# A minibinder against a response regulator receiver protein

The target is a response regulator receiver protein from Cyanophyceae.

Target sequence: MEILVIDYDEYSLLLIDDFLTLNNFQVLTANNARTGLQIAREQQPDLIICELNLPRLSGYEVLRILRSEPSTAGIPFWFLSFEADMATRRRALQQGADGYFTKPINLNELLSAIRDRF

Starting binder sequence: MSVEIVEPISQGKVEKLLEITLKKAKELVEKMKGKLGPPKRVAFKDGDTTYVLMFVPYRDKDGNLILRTFAFAKKKDGTIDILQMILKVLPQ

Every structure and every effect on binding described here is a computational prediction, not a measurement.

## Strand 2 and the sheet facing the target's helices

Round 1 makes the mutation I9Q in strand 2 of the binder. The starting design has no reliable placement on the target, so no contacts can be assigned to the isoleucine. The mutation is predicted to strengthen binding and is carried forward. Q9 forms a hydrogen bond with target N106, which a hydrocarbon side chain cannot do, and this probably helps settle the binder in one orientation.

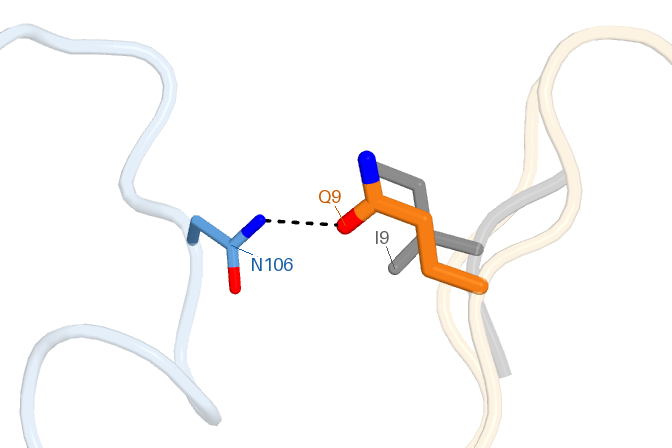
I9Q beside target N106, with the old side chain in gray, the new one in orange and the target residue in blue. The close-ups each come from a single predicted structure, whose polar contacts are dashed; the discussion ignores those that don't recur across predictions.

Round 2 tries V56E/F72M. Binder V56, in strand 4, has no consistent partner, while F72, in strand 5, lies against target L15, D18, F19, L22 and L107. The modelled interaction gets weaker, and the pair is dropped. The variant cannot be placed with confidence. Flexible methionine may cover this mostly hydrophobic helical surface less well than a ring, although the added charge could also be responsible.

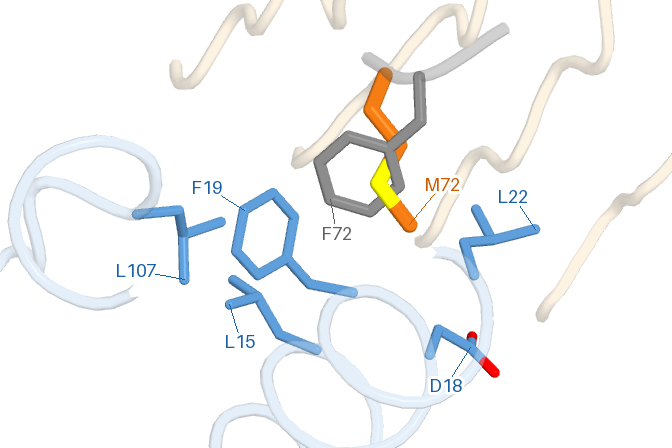
F72M among target L15, D18, F19, L22 and L107.

In round 3, F72T/I80L changes the same phenylalanine along with binder I80, a strand 6 residue resting on target L22 and N23. The predicted effect is strongly negative, and no dependable complex emerges. Threonine is probably too small and polar to replace the ring, but its effect cannot be separated from the change of shape at position 80.

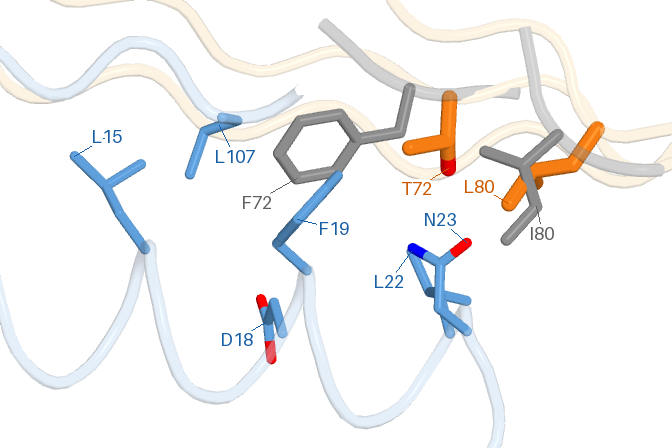
F72T/I80L with target L15, D18, F19, L22, N23 and L107.

Round 4 tests F70L alone, at a strand 5 position that touches target L15. The variant is inferior by the score to the best design so far, and its placement is uncertain. Since leucine is also hydrophobic, the result suggests that the flat shape or reach of a ring matters here.

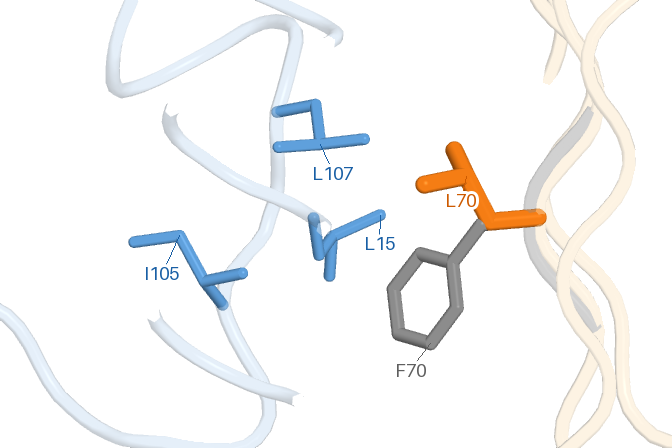
F70L, overlaid on the earlier design's pose, near target L15, I105 and L107.

Round 5 introduces F72D/I80N, replacing the binder ring that covers the patch around target F19 and the isoleucine that meets target L22 and N23. The pair is predicted to weaken binding greatly. The new contacts are unresolved. A likely cost is that aspartate and asparagine must give up water to sit on a largely nonpolar surface, and the aspartate may also repel target D18.

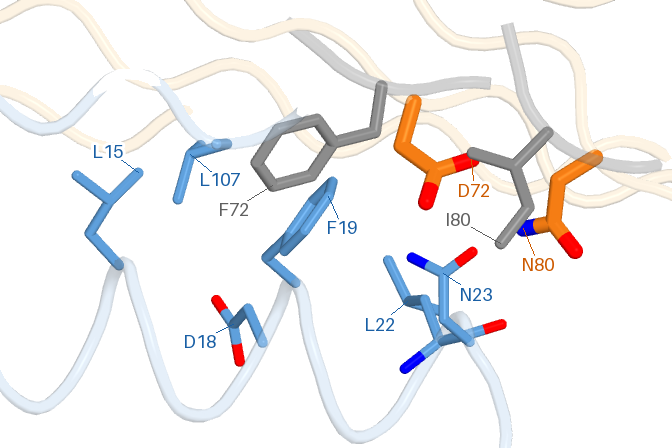
F72D/I80N with target L15, D18, F19, L22, N23 and L107.

Round 6 combines P39W/V56E/K74H. Binder P39, in a loop, leans on target Y11, and binder V56 has no lasting contact. K74, in strand 5, lies against target L22 and hydrogen-bonds to that residue's backbone and to target N24. The predicted effect is negative, with no settled binding geometry. Histidine may not reach the lysine's partners, and tryptophan may crowd the loop, but no mutation is isolated.

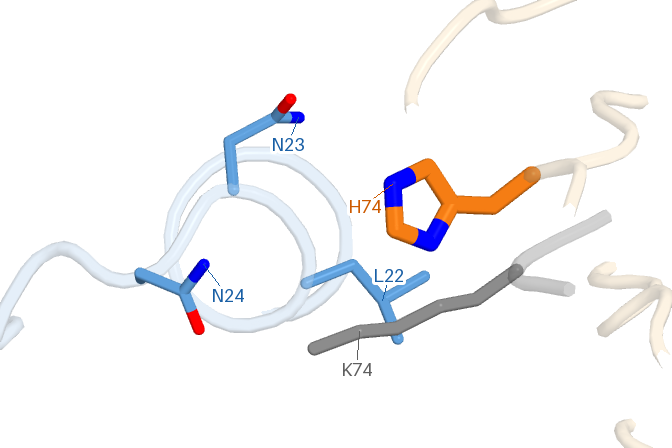
K74H next to target L22, N23 and N24.

Round 7 brings R41I/F72P. Binder R41, in strand 3, makes a salt bridge with target D18, which binder F72 also touches as it covers the hydrophobic patch. The modelled interaction gets much weaker, and the binder loses its defined position. Isoleucine cannot pair with a charge, while proline removes the ring and a backbone NH that strands use to join their neighbours. Either change could account for the loss.

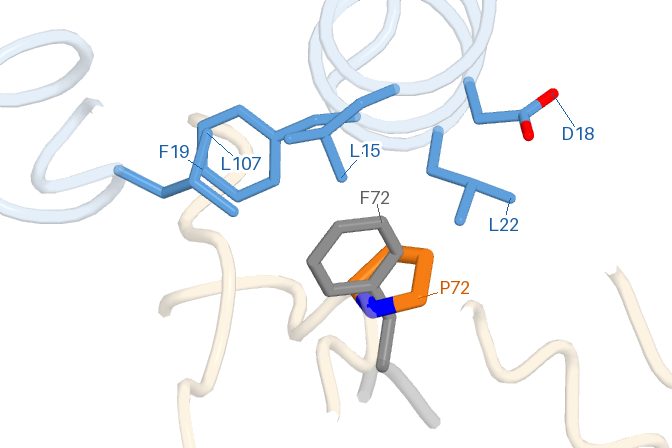
F72P, overlaid on the earlier design's pose, with target L15, D18, F19, L22 and L107.

## Around the hydrophobic patch

Round 8 makes T49I, still in a design carrying only I9Q. This strand 4 threonine has no persistent contact with the target. The mutation is predicted to weaken binding and leaves the arrangement of the complex in doubt. The contacts do not explain this result.

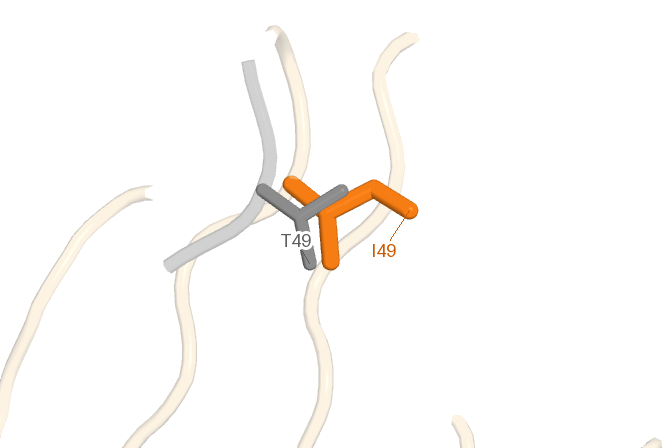
T49I, with no target residue close enough to be drawn.

Round 9 applies Q9S/R68F/I80D. Binder Q9 hydrogen-bonds to target N106, R68 in strand 5 rests against target P104, and I80 meets target L22 and N23. By the score, the variant is far inferior, and its contacts cannot be read reliably. Serine may be too short to keep the hydrogen bond, and aspartate is a poor chemical match for target L22. The share of R68F is unknown.

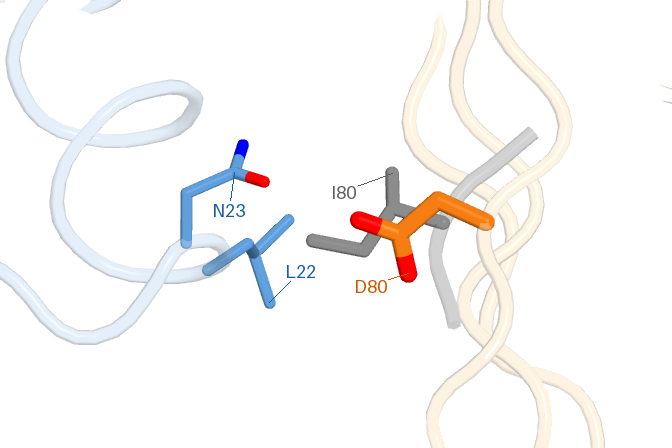
I80D beside target L22 and N23.

In round 10, Q11T alters a strand 2 glutamine that lies against target N108. The predicted effect is negative, and the binder finds no clear placement. Threonine is shorter and branches close to the backbone, so it plausibly falls short of the target asparagine.

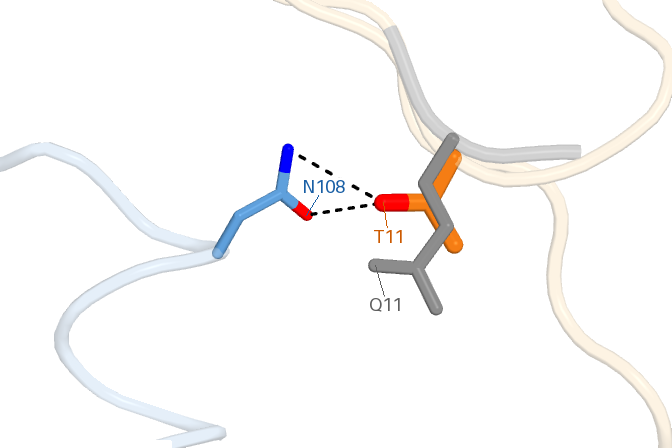
Q11T beside target N108.

Round 11 pairs K74W/I82V. Binder K74 supplies hydrogen bonds to the target L22 backbone and to target N24, while I82, in strand 6, touches target F19. The modelled interaction becomes much weaker, with no trustworthy geometry to inspect. Rigid tryptophan is unlikely to reproduce lysine's bonds, and valine offers the target ring less surface. Both may contribute.

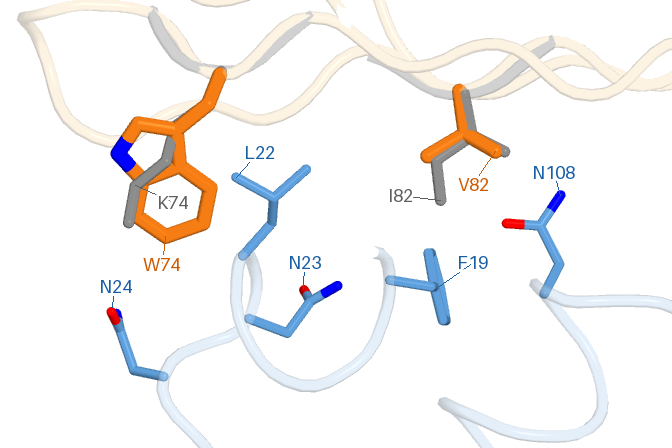
K74W/I82V, overlaid on the earlier design's pose, with target F19, L22, N23, N24 and N108.

Round 12 tests I82M, changing only that isoleucine against target F19. The mutation is predicted to weaken binding, so the best design so far still carries I9Q alone. The methionine's contacts are uncertain. Isoleucine's branched shape favors a strand and may present a firmer surface than a flexible chain does.

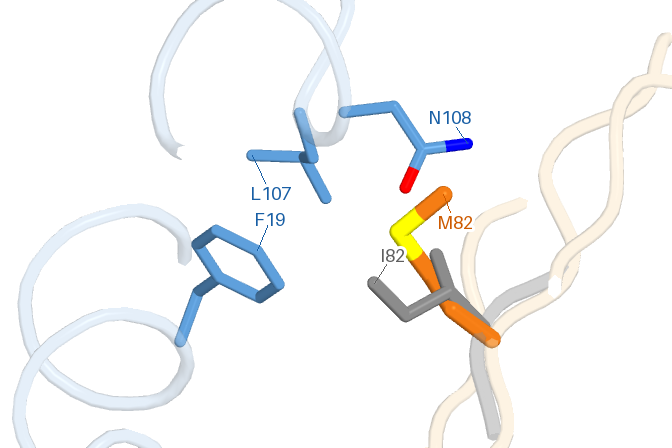
I82M, overlaid on the earlier design's pose, near target F19, L107 and N108.

## The target surfaces around L14 and N108

Round 13 makes Y58E/F70H. Binder Y58, in strand 4, has no regular partner, and F70 touches target L15. The predicted effect is strongly positive, and both mutations are carried forward. H70 sits against target Y11, L14, L15 and D18 and hydrogen-bonds to D18, while E58 makes no stable contact.

The binder also shifts on the target. Its Q11 takes over from Q9 the hydrogen bond to target N106, its P39 moves from target Y11 to E10 and L14, and its M54 leaves target L15. Histidine plausibly suits this mixed surface because it keeps a flat ring and adds a polar group for the aspartate. Y58E arrives with it, however, and may help permit the shift.

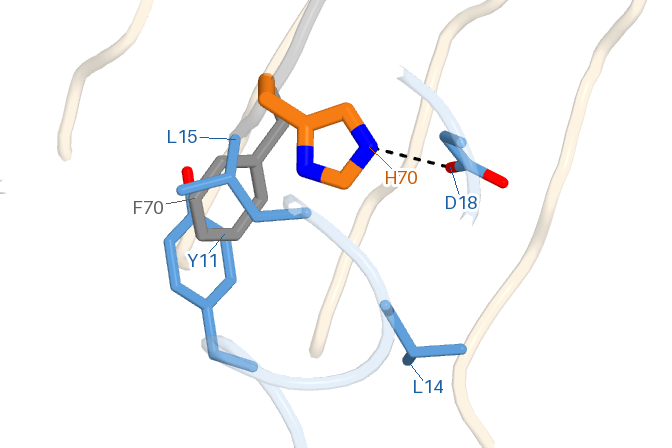
F70H with target Y11, L14, L15 and D18, the old binder overlaid on the new pose.

Round 14 tries Q11E/R41L. Binder Q11 now hydrogen-bonds to target N106 and N108, and R41 retains its salt bridge with target D18. The variant is far inferior by the score and is set aside. It has no convincing placement. Loss of the salt bridge is a plausible cause, since leucine offers no charge to the acidic helix, although this round cannot separate the mutations.

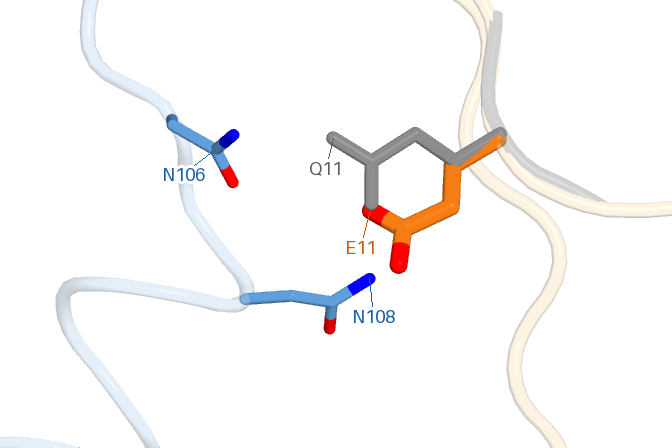
Q11E, overlaid on the earlier design's pose, beside target N106 and N108.

Round 15 tries Q11E/K13N/M54A. Binder Q11 again starts out bonded to target N106 and N108, K13 lies in a loop without a sustained contact, and M54, in strand 4, touches target L14. The modelled interaction gets stronger, and all three mutations are kept. E11 holds only the bond to target N108, N13 stays unengaged, and A54 just grazes target D18.

Binder R41 now reaches target L14 and gains a salt bridge with target D17. The smaller residue at position 54 may make room for the arginine, though no mutation here is tested alone. Because Q11E is tolerated in this combination, R41L becomes the likelier cause of the loss in round 14.

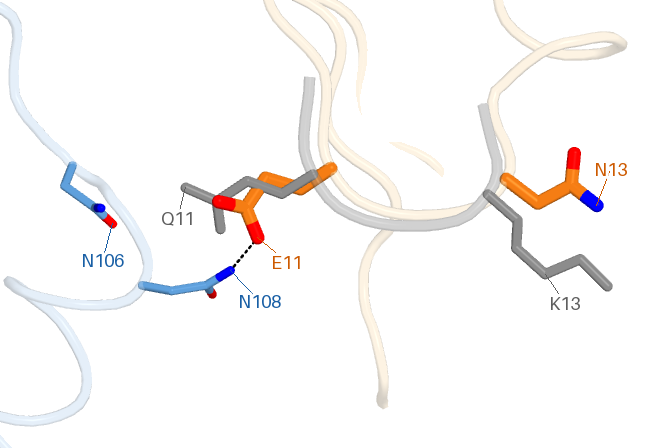
Q11E/K13N with target N106 and N108.

Round 16 makes H70L, replacing the binder histidine that contacts target Y11, L14, L15 and D18. The predicted effect is negative, and histidine stays. Leucine still meets target Y11, L14 and L15, but loses both the contact and the hydrogen bond with D18. This supports the inference that histidine's polar ring provides something that hydrophobic bulk does not.

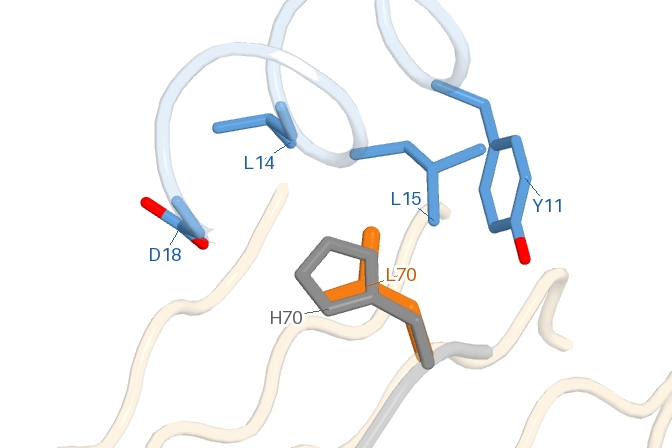
H70L among target Y11, L14, L15 and D18.

## The interface as a whole

The best design overall comes from round 15 and carries I9Q/Q11E/K13N/M54A/Y58E/F70H. It is far superior to the start by the score, and its interface is predicted with confidence.

Final binder sequence: MSVEIVEPQSEGNVEKLLEITLKKAKELVEKMKGKLGPPKRVAFKDGDTTYVLAFVPERDKDGNLILRTHAFAKKKDGTIDILQMILKVLPQ

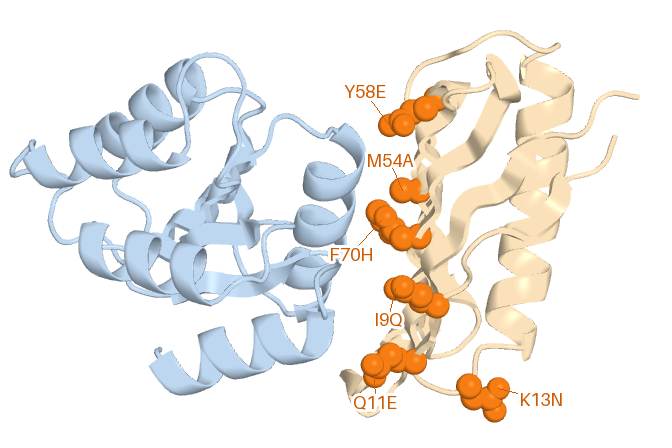
The final complex, with the target in pale blue, the binder in pale orange and the side chains that differ from the start as orange spheres.

The predictions favor a sheet that covers target F19, L22 and L107 with hydrophobic side chains: an aromatic ring at binder position 72 and branched isoleucines at 80 and 82. The evidence for F72 and I80 comes only from combined mutations, but every variant replacing them is predicted to bind more weakly. At position 70, the preference is for histidine, a ring that can lie on the helix and hydrogen-bond to target D18.

Around this core, the models favor long polar side chains. Binder R41 pairs with target D17 and D18, perhaps helped by a small residue at 54. Binder K74 reaches the target L22 backbone, and glutamine or glutamate at 11 reaches target N108. In the final model, binder P39 rests on target E10 and L14, while binder Q84 and the T69 backbone hydrogen-bond to target Y11. Binder R68 forms a salt bridge with target D9. Binder E58 puts a like charge near that same aspartate, so glutamate need not be the ideal choice there.

The predictions argue against small, charged or strand-breaking residues over the hydrophobic patch, against removing the positive side chains at binder positions 41 and 74, and against threonine at 11. They also disfavor leucine at 70 and methionine at 82, which suggests that this target asks for the right shape as well as hydrophobicity.